Engineer: The target is a bacterial gene transfer agent family protein: MANPLKGEIPLTLGSETYKCRLSIDALVRIEDELDKGILELATAIAEAKVRIRTLIVVLRHALRGGGNDFDDKKVGSIIQDVGIVIASTEVAKLLAATLTDNDSEEEVDKKKVVA

The starting design is a 94-residue minibinder: ESFEELAKEILEALRKDPKLREKYKKLFKKFGVSIDFEQIELILSVNLVFYEEKEEKKKKGKLTPRHKRFFAHIFEAGEKSLREYIEEERKKKQ

Modelled complex:
């Protein structure tokens, strides 16, 4: 179902597995919408300091990239059904895979260096 | 023992028994311990995902210097957050 050669990642949210994809364009849109860098978002998730709105925005774009045209209310209801732990771990899965699979020859973004 | 080593051991144990998280959550709540296990569970669960991704890249020989810096930063942030949370919860028991 999900094809990793296309950058697709399977996400299991409750009893359903969704095809998800975070293109570079989607990442830019997420950064613009949240006014935060993607590394900053991944860090916040690792610290367990992420807001539910952040989870909604990342998931909406990722689900849309995989062919699921869900609005924020639908995504929010999925998060509510599975709980913050499961939702956060699936978003972490997306970000980890995306940041390590889309990391081509570019250097770390110096504008957002936190280390 | 490092956070990475400790987290690896705890997460591997939790992985072998997927109901272990629920058992600990119920146990702490039953004994009235103020520790919010949901917060600890969240920190550990998210860092398990990052750890598994790191190990997968390592196994496939795809762990670049950029990946190493990324994962090191993430694990350091997770460890610091867990320590801070535990310290705050211990103060509440005074």
């Amino acid at each position: 179902m999900a094809n990793p050669l296309k950058g697709e990642i399977p996400l299991t949210l409750g009893s359903e597995t969704y095809k998800c994809r975070l293109s570079i364009d989607a990442l830019v849109r997420i950064e613009d919408e949240l006014d935060k860098g993607i590394l900053e978002l991944a860090t916040a998730i690792a610290e367990a300091k992420v807001r539910i709105r952040t989870l909604i925005v990342v998931l909406r774009h990722a689900l849309r990239g995989g062919g699921n045209d869900f609005d924020d209310k639908k995504v929010g209801s999925i998060i509510q059904d599975v709980g913050i732990v499961i939702a956060s771990t699936e978003v972490a899965k997306l970000l980890a895979a995306t940041l390590t699979d889309n990391d081509s020859e570019e250097e770390v973004d110096k504008k957002k260096v936190v280390a | 023992e490092s956070f990475e080593e400790l987290a690896k051991e705890i997460l591997e144990a939790l992985r072998k028994d997927p109901k272990l998280r629920e058992k600990y959550k119920k146990l702490f709540k039953k004994f009235g311990v103020s520790i919010d296990f949901e917060q600890i569970e969240l920190i550990l669960s998210v860092n398990l995902v990052f750890y598994e991704e790191k190990e997968e890249k390592k196994k496939k020989g795809k762990l670049t210097p950029r990946h190493k810096r990324f994962f090191a930063h993430i694990f350091e942030a997770g460890e610091k957050s867990l320590r801070e949370y535990i310290e705050e919860e211990r103060k509440k028991k005074q």

How does it sit?

Analyst: Every structure and binding change here is a computational prediction, not an observation. The binder lays helices 3 and 4 across a largely helical, alanine-rich surface. On helix 3, L42, V46, V49 and F50 meet the target around I45 to A48 and V85 to A96, while E53 and K57 reach target T100. Helix 4 runs from H67, also at target T100, past target L39 and T43, to E84, which forms a salt bridge with target K49.

Engineer: Is S34D predicted to make the binder less effective at binding the target?

Analyst: Yes, far less, and no reliable bound arrangement emerges from the prediction. Binder S34 lies in a loop with no steady target contact, so the contacts don't explain this.

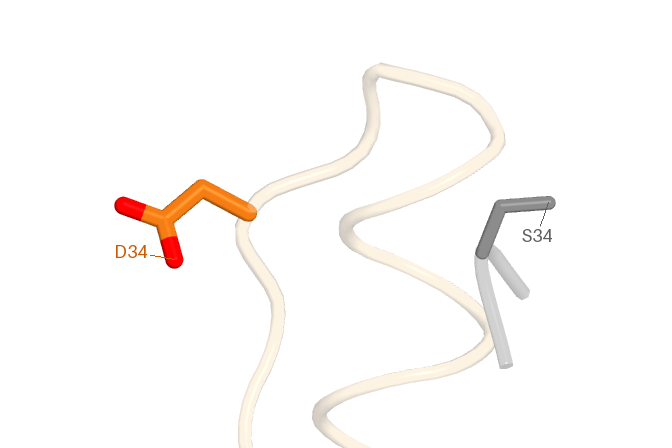
S34D overlaid on the starting pose, with no target residue near enough to draw; close-ups show old side chains in gray, new ones in orange and target residues in blue. The close-ups each come from a single predicted structure, whose polar contacts are dashed; some don't hold up in repeat predictions, and the text doesn't count them.

Engineer: Would I43W be expected to raise or lower binding?

Analyst: Most likely lower it sharply, leaving the pose uncertain. Binder I43, on helix 3, rests against target A48. Tryptophan's double ring may be too bulky for that spot.

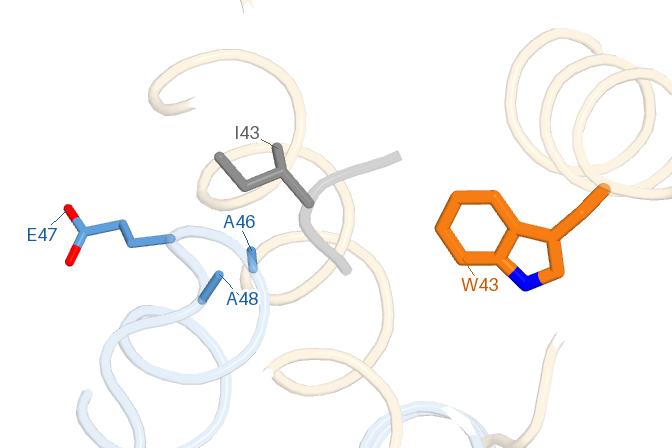
I43W overlaid on the starting pose, with target A46, E47 and A48.

Engineer: Evaluate the effect of N47I on computed affinity.

Analyst: Predicted affinity falls steeply, and the binder finds no dependable placement. Its N47, on helix 3, hydrogen-bonds to the backbone of target A46. Isoleucine's side chain cannot do that, and may leave the backbone group buried without a partner.

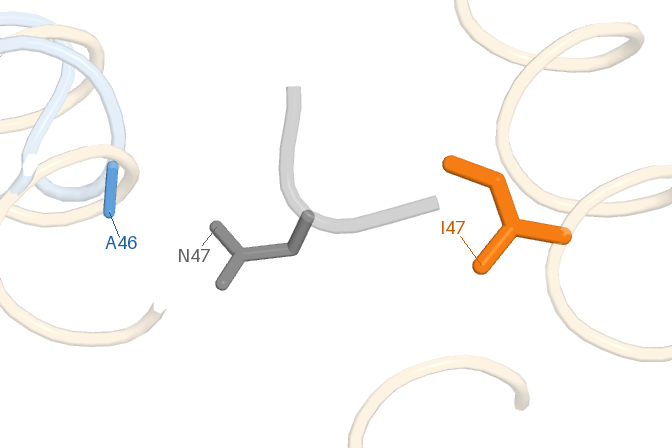
N47I overlaid on the starting pose, with target A46.

Engineer: How does the G78A variant fare?

Analyst: Far worse in the prediction, with no trustworthy pose. Binder G78, on helix 4, only grazes target A46. Glycine may let the helix approach so closely that even a methyl group crowds it.

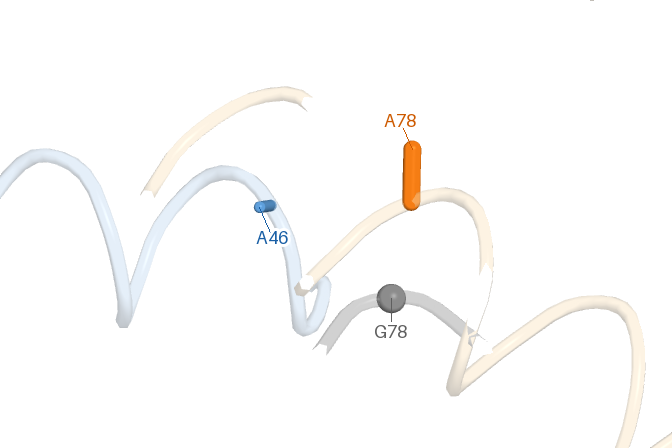
G78A overlaid on the starting pose, with target A46.

Engineer: Does K57M weaken modelled binding?

Analyst: No, it is predicted to strengthen it, and this becomes the best design so far. Binder K57 lies against target T100 and forms a salt bridge with D101. Methionine gives up the bridge but keeps the T100 contact. An exposed salt bridge often contributes little, and a flexible nonpolar chain may suit threonine's methyl group better.

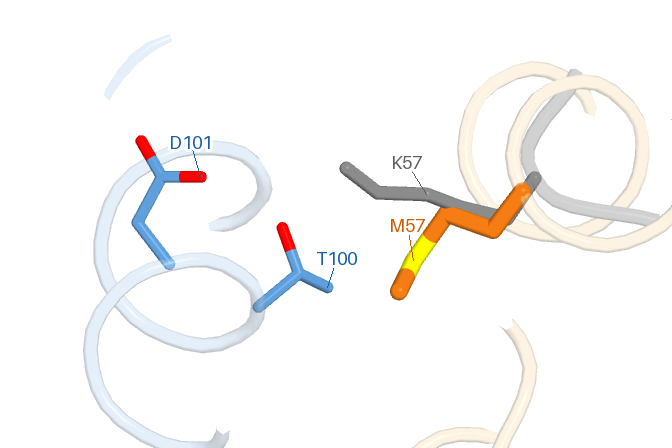
K57M with target T100 and D101.

Engineer: With M57 in place, would H73Q be predicted to raise or lower binding?

Analyst: Lower it, most likely. Binder H73, on helix 4, touches target T43 and hydrogen-bonds to it. Glutamine does neither and just brushes target L39, while binder F50 loses target A46. The thinner contact may be the cost.

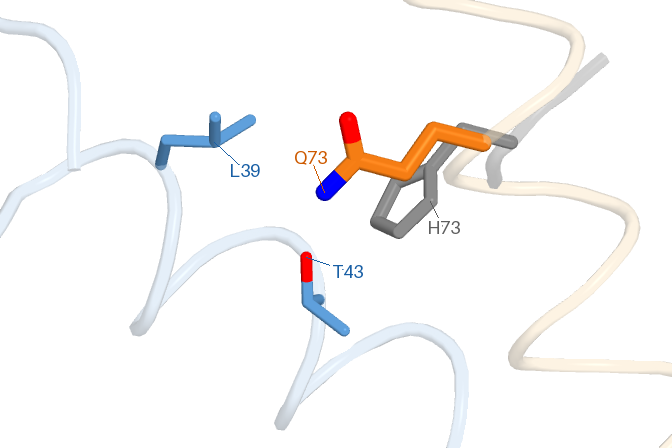
H73Q with target L39 and T43.

Engineer: What does H73R do to computed affinity?

Analyst: It has no discernible predicted effect, so H73 stays. Arginine also gives up target T43, but its long chain settles against L39. That suggests the hydrogen bond is dispensable if another substantial contact replaces it.

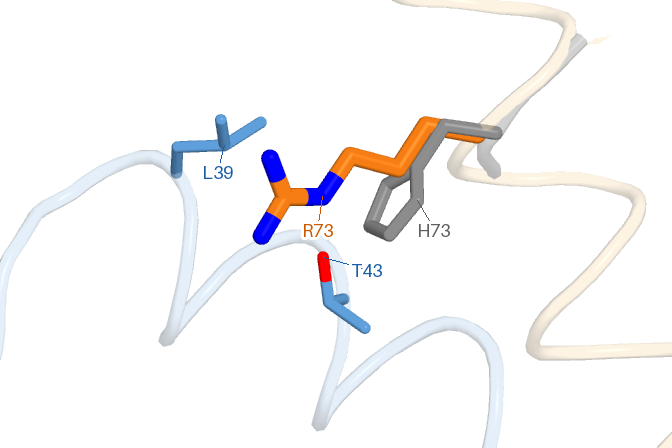
H73R with target L39 and T43.

Engineer: How does I43L compare with the best design so far?

Analyst: About equally, as modelled, and I43 is retained. Leucine meets target A48 just as isoleucine does. Given the tryptophan result, size seems to matter more here than where the chain branches.

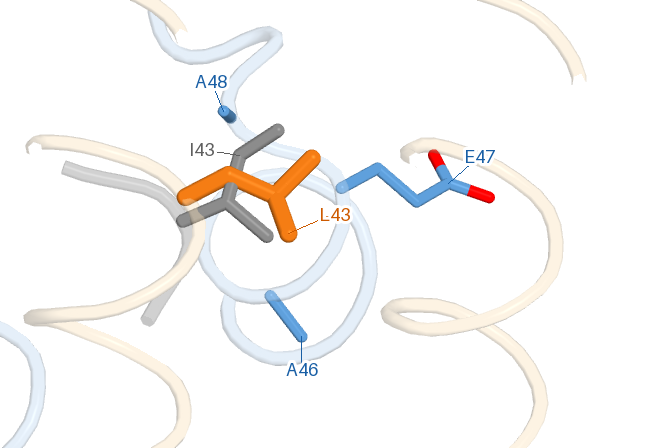
I43L with target A46, E47 and A48.

Engineer: Does I74V make the binder less effective?

Analyst: Yes, according to the prediction. In the best design so far, I74 on helix 4 spans target A42 and A46; valine, a carbon shorter, reaches only A42. Binder M57, F70 and H73 pick up contacts, but H67 and F71 lose target T100. The extra reach probably helps seat the helix.

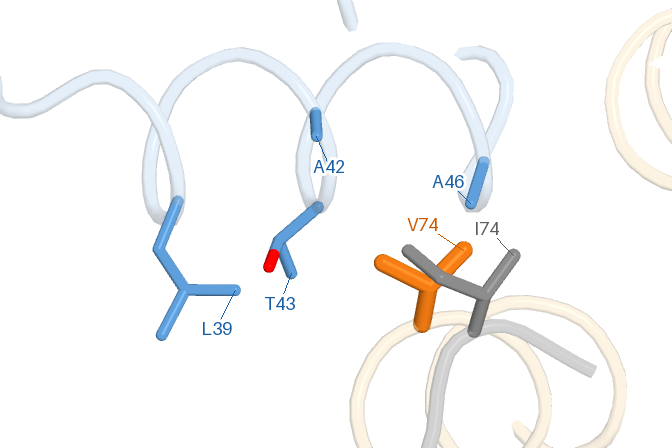
I74V with target L39, A42, T43 and A46.

Engineer: Is V49M expected to raise or lower binding?

Analyst: Most likely lower it, and by a lot. Methionine touches the same target residues as binder V49, namely T89, A92 and K93, and binder T64 and H67 even gain contacts with target E107 and S104, respectively. The contacts don't explain the drop, though compact valine may simply fit better.

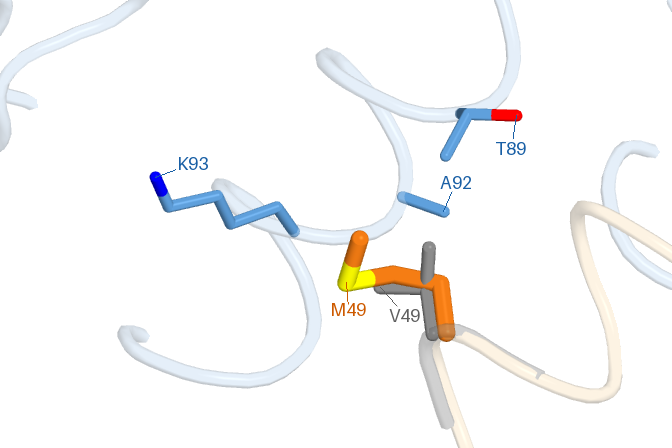
V49M with target T89, A92 and K93.

Engineer: Evaluate F50V for predicted affinity.

Analyst: Computed affinity decreases greatly. The ring of binder F50 bridges target A42, A46, A92 and A96, whereas valine scarcely reaches A92. Binder V46, V49 and F71 lose contacts too. Those small alanines apparently leave a hollow that takes a large side chain to fill.

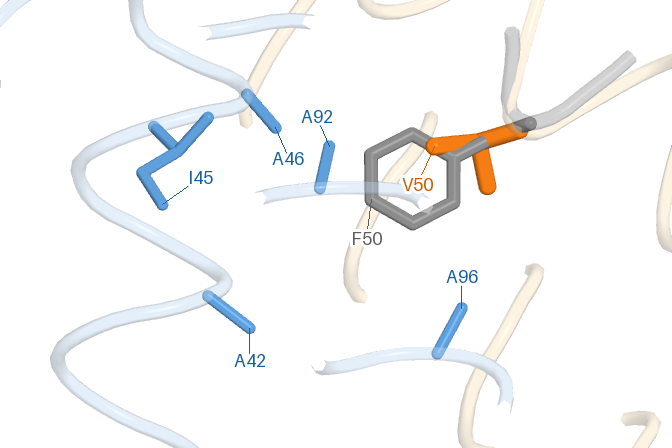
F50V with target A42, I45, A46, A92 and A96.

Engineer: How does the M57F variant fare?

Analyst: It is predicted to fare worse. Phenylalanine leaves target T100 and only skims A96 and A97, although binder F70 gains target A42. Being nonpolar seems insufficient here: a rigid ring may be unable to lie along T100 as methionine and lysine do.

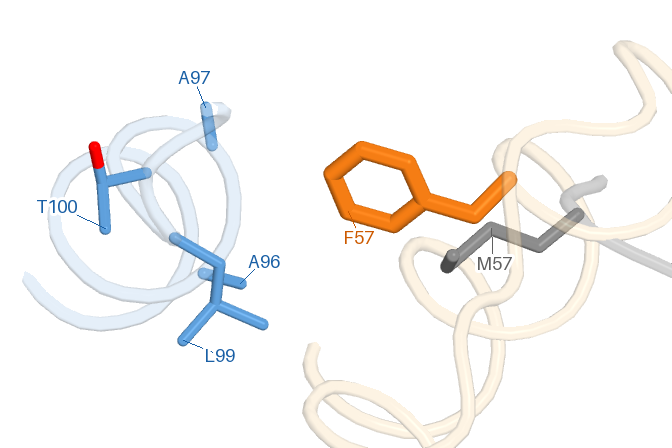
M57F with target A96, A97, L99 and T100.

Engineer: Is H67E predicted to weaken binding?

Analyst: Yes, as modelled. Binder H67 hydrogen-bonds to the backbone of target T100 and leans on T100 and D103. Glutamate keeps only a faint touch on T100. It also brings negative charge toward an acidic stretch of the target, where it may be repelled.

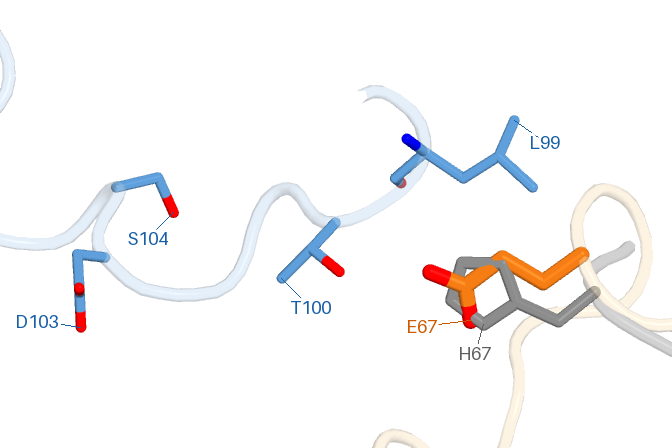
H67E with target L99, T100, D103 and S104.

Engineer: Would L42Y be expected to raise or lower binding?

Analyst: Raise it, most likely, and this variant, which also carries M57, is now the best design so far. Binder L42 contacts target A48 and V85. Tyrosine keeps both, extends to I84 and S88, and hydrogen-bonds to S88. A ring tipped with a hydroxyl seems well matched to a nonpolar patch bordered by serine.

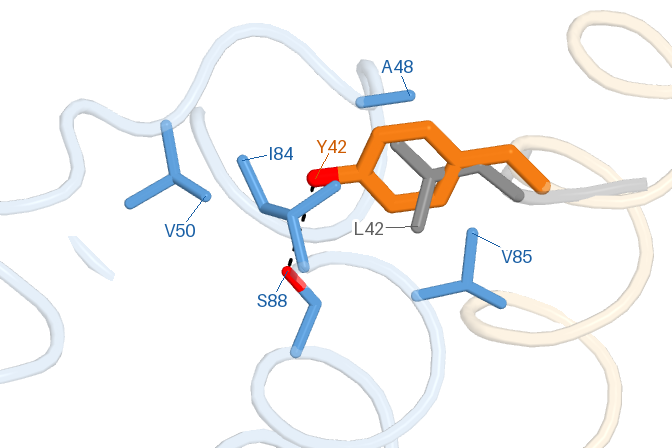
L42Y with target A48, V50, I84, V85 and S88.

Engineer: What is the effect of V46T on modelled affinity?

Analyst: Predicted affinity decreases. Binder V46 nestles among target I45, A46, S88 and T89. Threonine has a similar shape and gains a hydrogen bond to the I45 backbone, but loses A46 and T89, while binder H67 slips off target T100. The new bond probably doesn't repay burying a hydroxyl in place of a methyl.

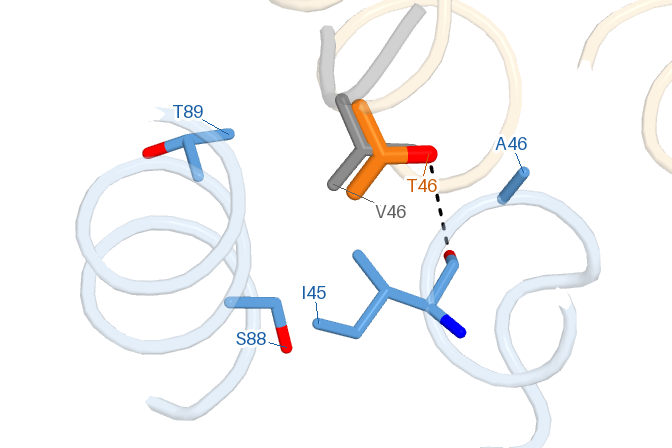
V46T with target I45, A46, S88 and T89.

Engineer: How does Y42Q compare with the best design so far?

Analyst: It fares worse in the prediction. Glutamine keeps target A48, I84 and S88, hydrogen bond included, but loses V85. Binder E38, E41 and V46 gain contacts while V49, F50 and H67 lose some. Tyrosine's advantage therefore seems to involve its ring, beyond the hydrogen bond.

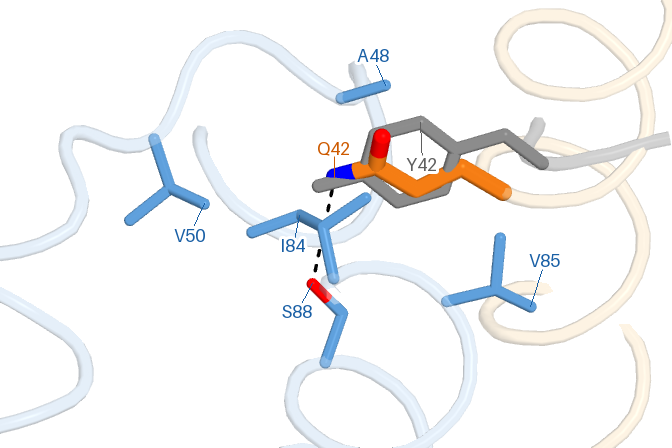
Y42Q with target A48, V50, I84, V85 and S88.

Engineer: Does Y42E make the binder less effective?

Analyst: Yes, it is predicted to be much less effective. Glutamate still touches target A48 and hydrogen-bonds to S88, but loses both I84 and V85, and contacts again shift elsewhere. Since glutamine is nearly the same shape, the larger penalty plausibly comes from putting charge against a nonpolar patch.

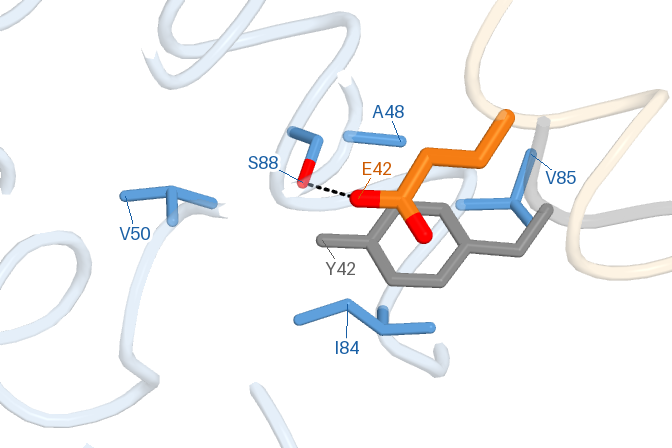
Y42E with target A48, V50, I84, V85 and S88.

Engineer: Would H67Q be predicted to raise or lower binding?

Analyst: Neither; it would be expected to leave binding unchanged, so H67 stays. Histidine now rests on target T100, D103 and S104, while glutamine hardly meets T100. Binder F50 gains target I45, and H73 and I74 gain target T43, which may compensate. Glutamate makes similarly little contact but fares worse, pointing to its charge as the problem.

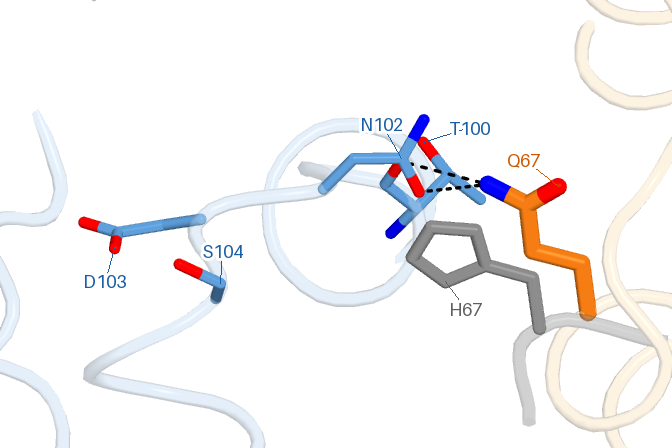
H67Q with target T100, N102, D103 and S104.

Engineer: Which design is best overall?

Analyst: The one carrying K57M and L42Y, predicted to bind far better than the start, with a confidently modelled interface: ESFEELAKEILEALRKDPKLREKYKKLFKKFGVSIDFEQIEYILSVNLVFYEEKEEMKKKGKLTPRHKRFFAHIFEAGEKSLREYIEEERKKKQ

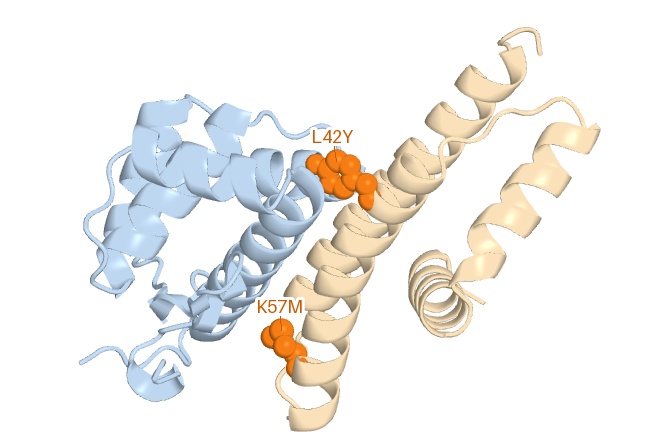
The whole final complex, target in pale blue and binder in pale orange, with the substituted side chains Y42 and M57 as orange spheres.

Engineer: What does this target want from a binder?

Analyst: The predictions favor a closely fitted nonpolar core along helix 3: large F50 over the target's alanines, compact V46 and V49 beside it, and isoleucine or leucine at 43 against target A48. They favor tyrosine at one end, at binder position 42, covering target I84 and V85 and bonding to S88, and flexible methionine at the other, at 57, against target T100. Binder N47 appears valuable for its bond to the backbone of target A46.

On helix 4, they favor isoleucine's reach at 74 and glycine at 78. Position 73 accepts histidine or arginine, and 67 histidine or glutamine.

They disfavor negative charge at binder positions 42 and 67 and, for unclear reasons, at 34. They also disfavor extra bulk at 43, 49 and 78, a rigid ring at 57, smaller side chains at 50 and 74, and glutamine at 42 or 73. Nor do they favor trading nonpolar contact for a hydrogen bond at 46, in the middle of the interface.